# Nanobody mutations against a Bacteroidota UPF0033 domain-containing protein

Target, a UPF0033 domain-containing protein from Bacteroidota: MYSAGNPVSTFLLYFCWSYIFTLMQIVDTKGQQCPAPLIATKRALKEAHIGESFQIITDNQSSFNNISRFLKDNKTEFSSGESNGVWTLTITKKTSELVTAEPEKYCTDEIPLFTMGDFVIAFTSDKMGDGDEELGHLLMGNFIKAIKDLDVLPRKMVFYNKGVTLGTDESPVIDHLKEIERMGVTMLLCSTCVQYYSLEEKIKIGTLSNMFEIAQIMASASNVVKP

Starting nanobody, numbered sequentially along the chain: DVQLVESGGGLVQPGGSLRLSCAASGDTSGVFLMGWYRQAPGKQRELVATISRSGYTKYADSVKGRFTISRDNAKNTVYLQMNSLRPEDTAVYYCNAKSAADYREDIDYWGQGTLVTVSS

Computed backbone of the complex, before any changes:
């Protein structure tokens, strides 16, 4: 079944030919401004039966990003696709657990814009903390994986001393760092350190910087996090 | 300032060996990397090898397995052991030192160069 007020998409027409098996509810939010698409998403989740799939359609990147973040924060699985500036999110309700997130809190994010905090993370090493080496590497890996899921992202990340090795093609966290950089986080690596460790051709994220620039960034930050 | 003095160049037959030395003097407290570059006639200067104060090394692909860079920190001296020399290795070899004494940018210092000729 589909909304009477919305045109049928190419994707919906394909599913109409599959009627003998299931009908999928479609919630068209094209032209709507935040928080309306999120309110519609929350209502559809509440009204769906366990095991039921439904679609949310939106016509701008900001709405797509906001709905996606809302669903991820509520641990709701979905798939998505885009065609000609129209995004379709397909959501399956797998639990009766009540969605408690407040839709209006999700109205601020756009790609490539994320909520940025007024802090800098400084990576002095490829290990988190001082202690056992193998545990330190595991903890640093998990710390970096978690950054994209924090409530706010760091504005900048700086790398110096052995920390520059995290930014190399052989680093176990390189793909995570590339993702964080694509989210708009500025990454700076100490040029002296990269040369010291002979890593010039191996660095795959950020830009090389000097100690004055790194010191200025750290001194100007409202908070410096050093894992 | 840092002064660099190279020695050990000369004429050698293909397959032979030479050992270059580069002694650094002056204000070497900020020097974090030393190495060798070479320039053949009509070509651009190219990296041969570098070594950090604690021993991290880098080599150009063309010399891997044949050349070995080393250093004596007590003497502020780096060495380039060149084995299995080829005519293509003929060049002026320049010692380089990079210093972090200036926190705004690293400073390169160069020696005057020493000629290596590989010829029958």
């Amino acid at each position: 079944m589909y909304s009477a007020g919305n045109p049928v998409s190419t994707f919906l027409l394909y599913f109409c030919w599959s009627y003998i098996f299931t009908l999928m509810q479609i919630v068209d939010t094209k032209g709507q401004q935040c928080p309306a698409p999120l309110i519609a998403t929350k209502r559809a989740l509440k009204e769906a039966h366990i095991g039921e799939s439904f679609q949310i359609i939106t016509d701008n990147q900001s709405s797509f990003n906001n709905i996606s973040r809302f669903l991820k924060d509520n641990k709701t699985e979905f798939s998505s696709g885009e065609s000609n500036g129209v995004w379709t999110l397909t959501i399956t309700k797998k639990t009766s657990e009540l969605v408690t997130a407040e839709p209006e809190k999700y109205c601020t994010d756009e790609i490539p814009l994320f909520t940025m905090g007024d802090f800098v993370i400084a990576f002095t090493s490829d290990k988190m903390g001082d202690g056992d080496e193998e545990l330190g590497h595991l903890l640093m890996g998990n710390f970096i994986k978690a950054i994209k899921d924090l409530d706010v992202l760091p504005r900048k990340m700086v790398f110096y001393n052995k920390g520059v090795t995290l930014g190399t093609d052989e680093s176990p966290v390189i793909d995570h760092l590339k993702e964080i950089e694509r989210m708009g986080v500025t990454m700076l690596l100490c040029s002296t350190c990269v040369q010291y460790y002979s890593l010039e051709e191996k660095i795959k994220i950020g830009t090389l910087s000097n100690m004055f620039e790194i010191a200025q960034i750290m001194a100007s930050a409202s908070n410096v996090v050093k894992p | 300032d840092v002064q660099l003095v190279e020695s050990g160049g000369g004429l050698v037959q293909p397959g032979g060996s030479l050992r270059l030395s580069c002694a650094a003097s002056g204000d070497t407290s900020g020097v974090f990397l030393m190495g060798w570059y070479r320039q053949a006639p009509g070509k651009q200067r190219e990296l041969v090898a570098t070594i950090s104060r604690s021993g991290y090394t880098k080599y150009a692909d063309s010399v891997k397995g044949r050349f070995t860079i080393s250093r004596d920190n007590a003497k502020n001296t780096v060495y380039l052991q060149m084995n299995s020399l080829r005519p293509e290795d003929t060049a002026v070899y320049y010692c380089n030192a990079k210093s972090a004494a200036d926190y705004r940018e690293d400073i390169d210092y160069w020696g005057q160069g020493t000629l290596v000729t590989v010829s029958s």

All structures and binding outcomes here are computational predictions, untested by experiment.

## Y56I + Y103W

In the starting design, the first template, CDR2 residue Y56 lay against target Y196 and Y197. CDR3 residue Y103 rested on target F212 and shared a backbone hydrogen bond with it. The modelled interaction got weaker. Both replacements kept these contacts, leaving the loss unexplained.

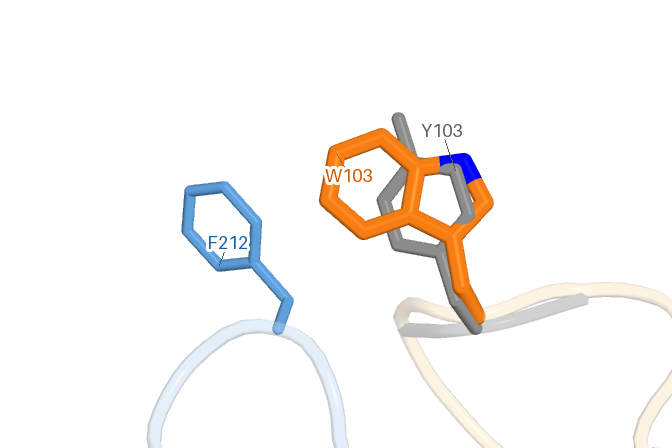
Y103W beside target F212, with the old side chain gray, the new one orange and target residues blue. Here and below, any dashes link polar atoms that lie close in one sampled model; the text counts only contacts that most of the models share.

## R53Y + D102G + D106N

R53 in CDR2 grazed target Y196. In CDR3, D102 had no lasting contact and D106 hydrogen-bonded to target T192 and Q195. Modelled binding stayed about level, and the template was kept. Y53 remained peripheral, G102 stayed clear, and N106 bonded only to T192, suggesting that the Q195 bond was dispensable in this combination.

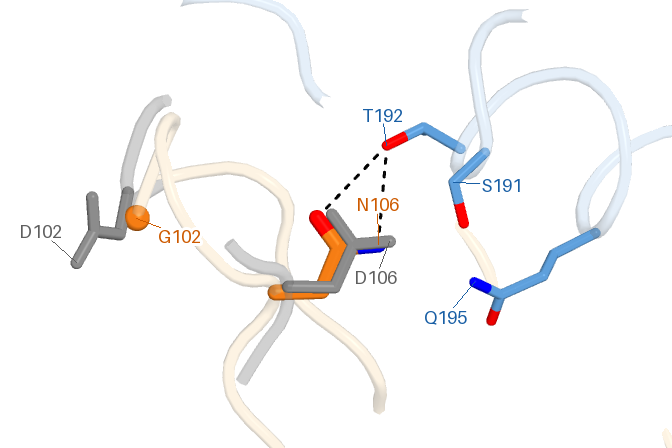
D106N and D102G with target S191, T192 and Q195.

## T57Y

CDR2 residue T57 only brushed target S198. The mutation made no real difference to the modelled interaction and was not adopted. Tyrosine reached S198 just as faintly, its ring apparently finding little to cover.

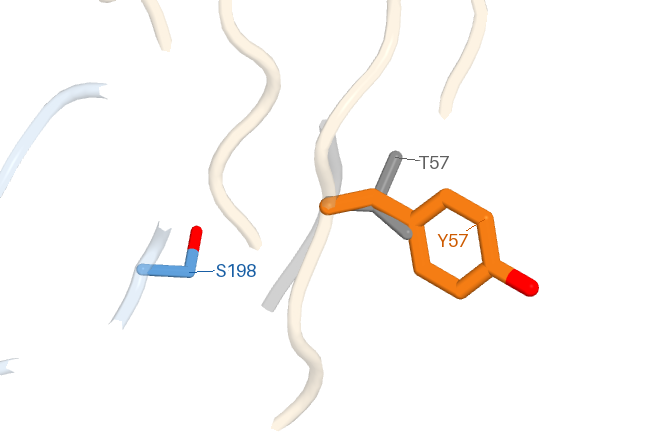
T57Y near target S198.

## S99D + D108Q

Neither CDR3 residue touched the target consistently. The modelled interaction became stronger, making this variant the template. The replacements also stayed off the target, but binder K98 gained a hydrogen bond to target Q195. Moving a negative charge within the loop may have repositioned that lysine.

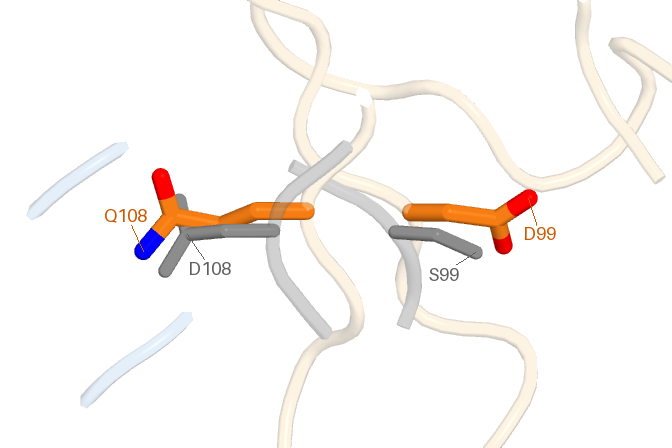
S99D and D108Q, with no target residue close enough to draw.

## K58Q

K58 in CDR2 lay against target S198 and formed a salt bridge with E200. With glutamine, the modelled interaction was much weaker. Q58 still met S198, but a neutral amide cannot form a salt bridge, which probably accounted for the drop.

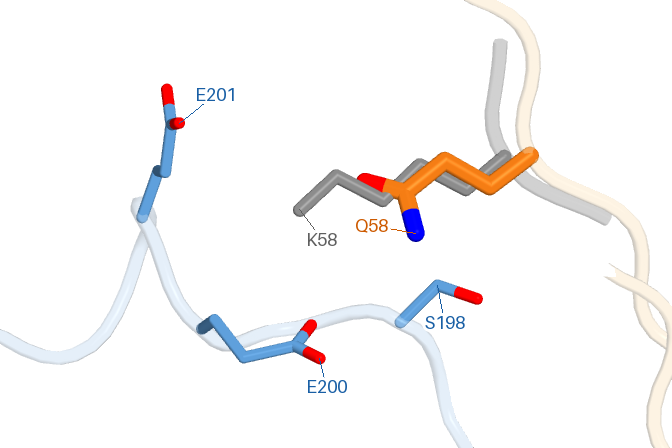
K58Q with target S198, E200 and E201.

## S52D + R104K

S52 in CDR2 sat against target Y196, while R104 in CDR3 lay on target F212 and made a backbone hydrogen bond to N210. Modelled binding weakened sharply. No reliable binding pose emerged. A carboxylate beside Y196 might have been costly, as might losing arginine's flat guanidinium near F212.

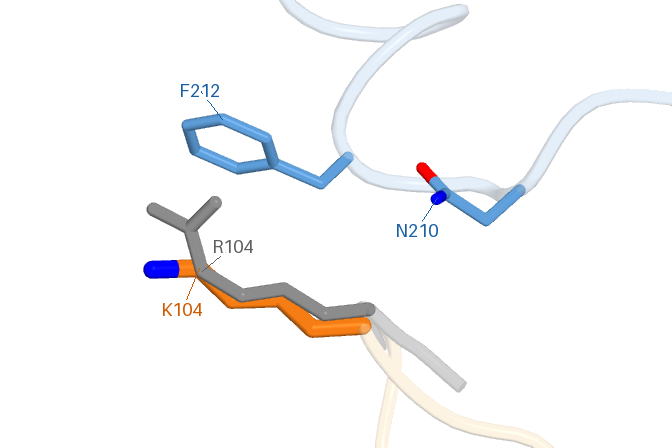
R104K with target N210 and F212.

## K58H

The template's K58 touched target S198 and paired with E200. Histidine left the modelled interaction far weaker. Only the S198 contact survived, probably because histidine is shorter and mostly uncharged at neutral pH.

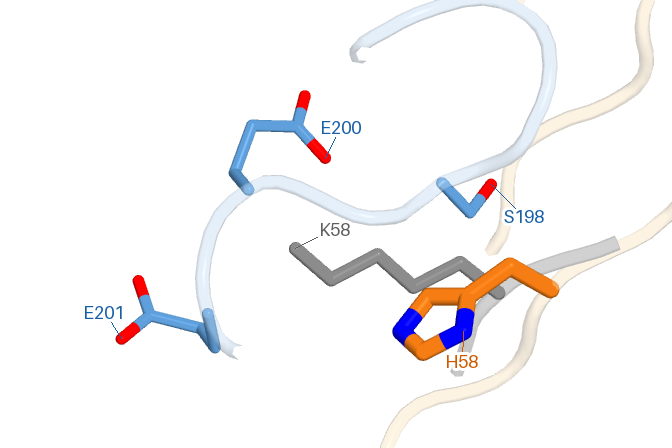
K58H with target S198, E200 and E201.

## F32Y + T57W + D106N

F32 in CDR1 packed against target T192 and Y196, T57 skimmed target S198, and D106 bonded to target T192 and Q195. The result was a weaker modelled interaction. Y32 kept its packing and added a hydrogen bond to Q195, while W57 stayed marginal. However, N106 and binder K98 both lacked their Q195 bonds, so the new hydroxyl may have disturbed a better polar arrangement.

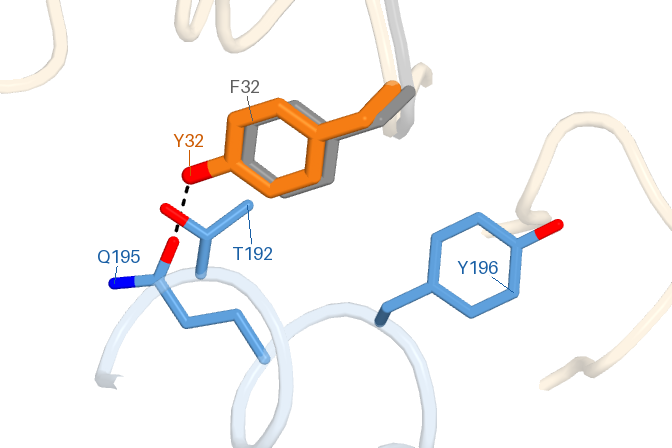
F32Y with target T192, Q195 and Y196.

## Y56R

Y56 nestled against target Y196 and Y197. This single mutation greatly weakened the modelled interaction. The variant could not be placed with confidence, suggesting that a flexible, charged chain was a poor substitute for a ring on this aromatic patch.

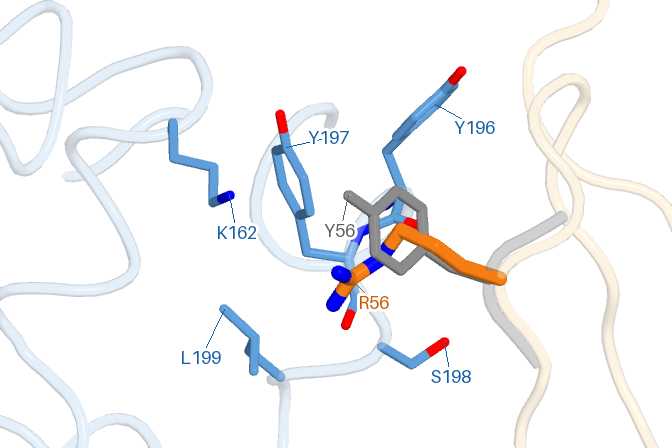
Y56R overlaid on the template's pose, with target K162, Y196, Y197, S198 and L199.

## F32H + S52Y

F32 contacted target T192 and Y196, and S52 also met Y196. Modelled binding became much weaker. There was no dependable pose to inspect. Tyrosine may have been too bulky for the serine's place, or histidine too polar for the phenylalanine's.

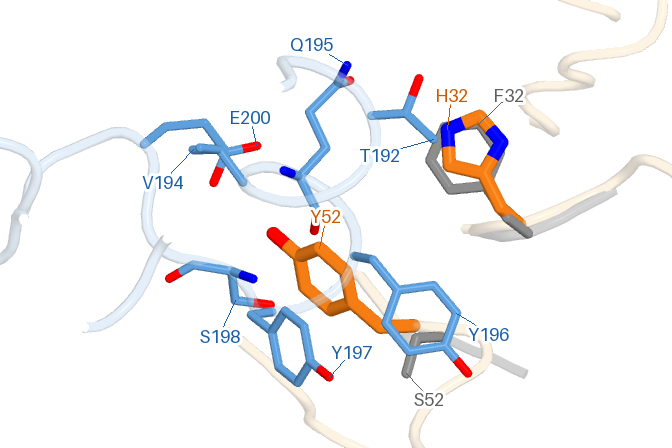
F32H + S52Y overlaid on the template's pose, with target T192, V194, Q195, Y196, Y197, S198 and E200.

## R53V + S54A + K58R

In CDR2, R53 grazed target Y196, S54 packed and hydrogen-bonded against it, and K58 touched target S198 and paired with E200. Together the mutations strengthened the modelled interaction and gave a new template. V53 and A54 both packed on Y196, although the hydrogen bonds from position 54 disappeared. R58 lay against target E200 and E201 and formed salt bridges with both. Its broad guanidinium plausibly suited the adjacent acids, but no mutation here was tested alone.

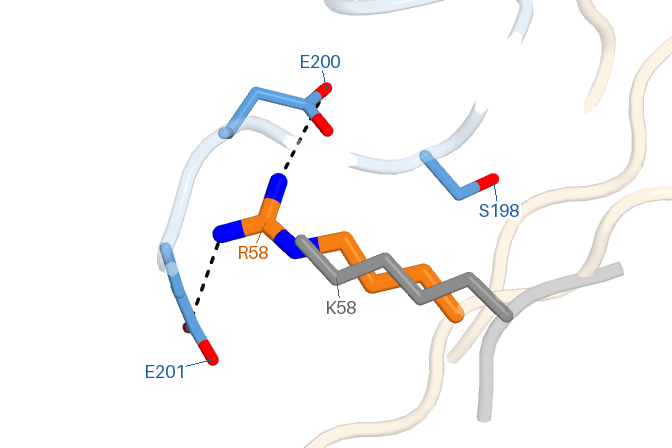
K58R with target S198, E200 and E201.

## A54L + R58K

A54 rested on target Y196, and R58 engaged both target E200 and E201. A large weakening of the modelled interaction followed. L54 still touched Y196, while K58 kept only the E200 salt bridge. Poorer engagement of the acids was a likely cause, though leucine's bulk could have contributed.

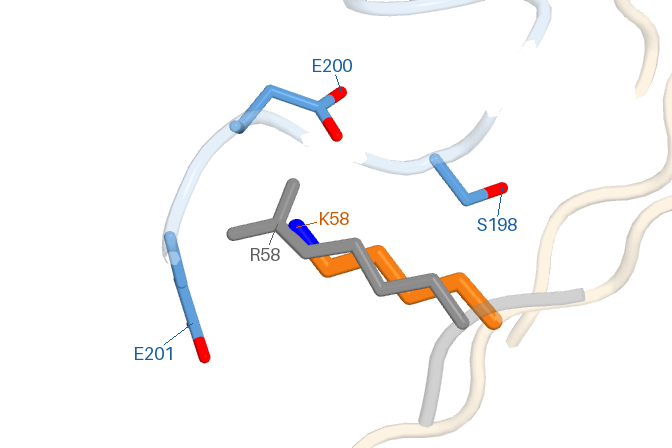
R58K with target S198, E200 and E201.

## Y103P

In this template, Y103 packed on target F212 and made backbone-to-backbone hydrogen bonds with M211 and F212. Proline made the modelled interaction stronger and was carried forward. The backbone bonds persisted without the ring packing, and binder F32 gained contact with target Q195. Proline may have stiffened CDR3 in a shape suited to that backbone pairing.

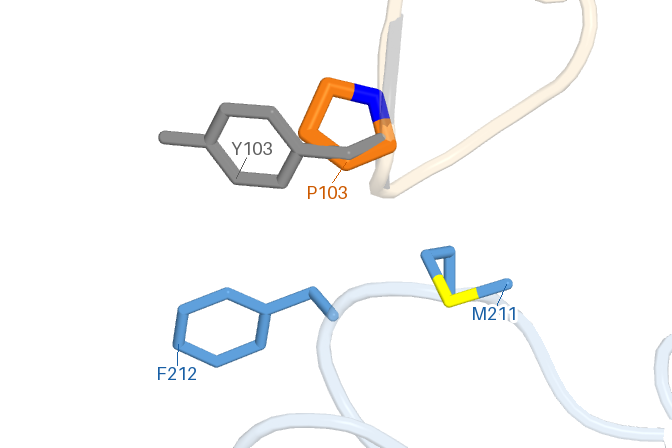
Y103P with target M211 and F212.

## A54P + D106L

A54 touched target Y196, and D106 hydrogen-bonded to target T192 and Q195. This pair weakened the modelled interaction. P54 retained its contact, but L106 merely leaned on T192. Losing both hydrogen bonds probably hurt, although proline might also have strained CDR2.

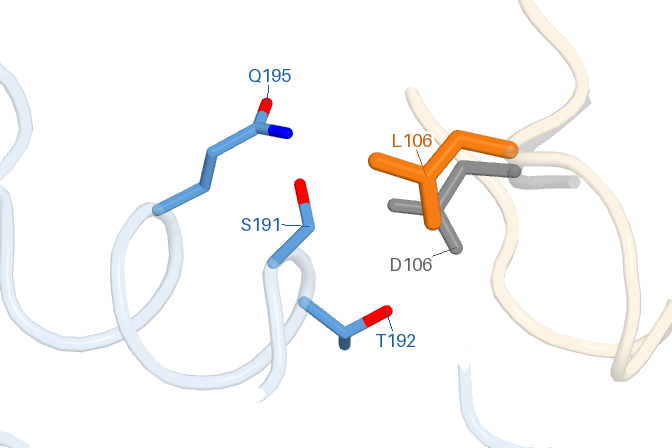
D106L with target S191, T192 and Q195.

## F32L + R58K

F32 spanned target T192, Q195 and Y196, while R58 paired with target E200 and E201. The modelled interaction came out far weaker. L32 reached only Y196, and binder S52 lost its hydrogen bond to that residue's backbone. K58 kept both salt bridges, so the cost may have lain in reduced packing or in lysine's different geometry.

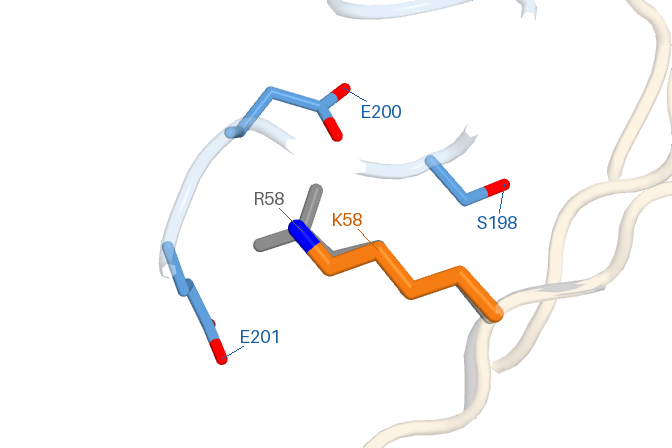
R58K with target S198, E200 and E201.

## F32Y + Y56P + R58K

F32 covered target T192, Q195 and Y196, Y56 met target Y196 and Y197, and R58 bridged target E200 and E201. Modelled binding was greatly weakened. Y32 kept its packing and bonded to Q195, while binder D106 lost its own bond there. P56 only skimmed target Y197 and S198, and K58 paired with E201 alone. Any of these losses could have contributed.

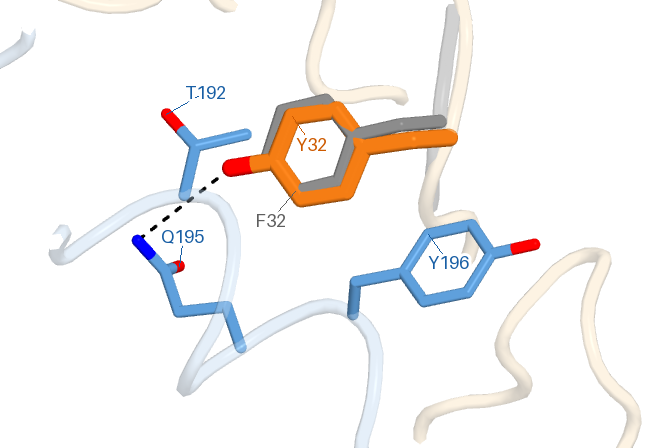
F32Y with target T192, Q195 and Y196.

## F32V

The F32 ring lay across target T192, Q195 and Y196. With valine, the modelled interaction got weaker. V32 touched only Y196, and binder D106 lost its Q195 bond. New backbone hydrogen bonds, from binder A54 to target Y196 and binder T57 to target S198, apparently did not make up for the smaller side chain.

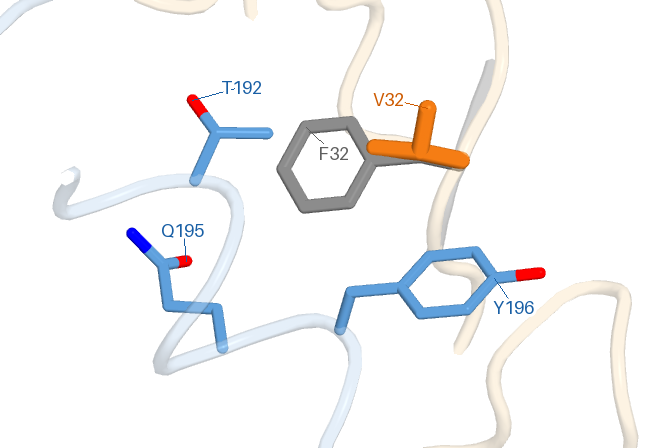
F32V with target T192, Q195 and Y196.

## The best design and what the target wants

The Y103P variant was the best overall, carrying R53V + S54A + K58R + S99D + Y103P + D108Q. Its interface was confidently predicted, and its modelled interaction was much stronger than the starting design's.

Final sequence: DVQLVESGGGLVQPGGSLRLSCAASGDTSGVFLMGWYRQAPGKQRELVATISVAGYTRYADSVKGRFTISRDNAKNTVYLQMNSLRPEDTAVYYCNAKDAADPREDIQYWGQGTLVTVSS

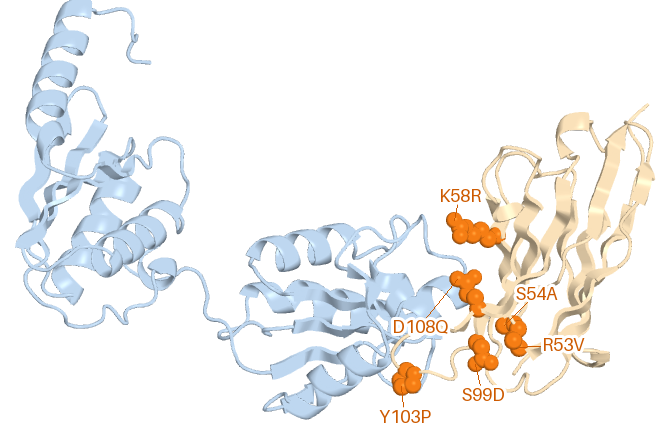
The final complex, with the target pale blue, the binder pale orange and mutated side chains as orange spheres.

The predictions favored surrounding helical target residue Y196 with binder F32 and Y56, alongside small residues at 52 and 54. The target's loop acids E200 and E201 called for a positive side chain at binder position 58, apparently best supplied by arginine, although it was never compared with lysine in isolation.

In CDR3, the predictions favored polar partners for target T192 and Q195: D106 bonded to both, and K98 to Q195. Target N210, M211 and F212 were held largely through backbone hydrogen bonds from binder P103 and R104, with proline preferred over tyrosine at 103. D99 and Q108 helped as a pair without steady target contact.

The clearest things to avoid were a neutral residue at binder position 58, arginine at 56 and valine at 32. Other replacements of F32 or Y56, larger residues at 52 and leucine at 106 also accompanied weaker modelled binding, but only in combination with other mutations.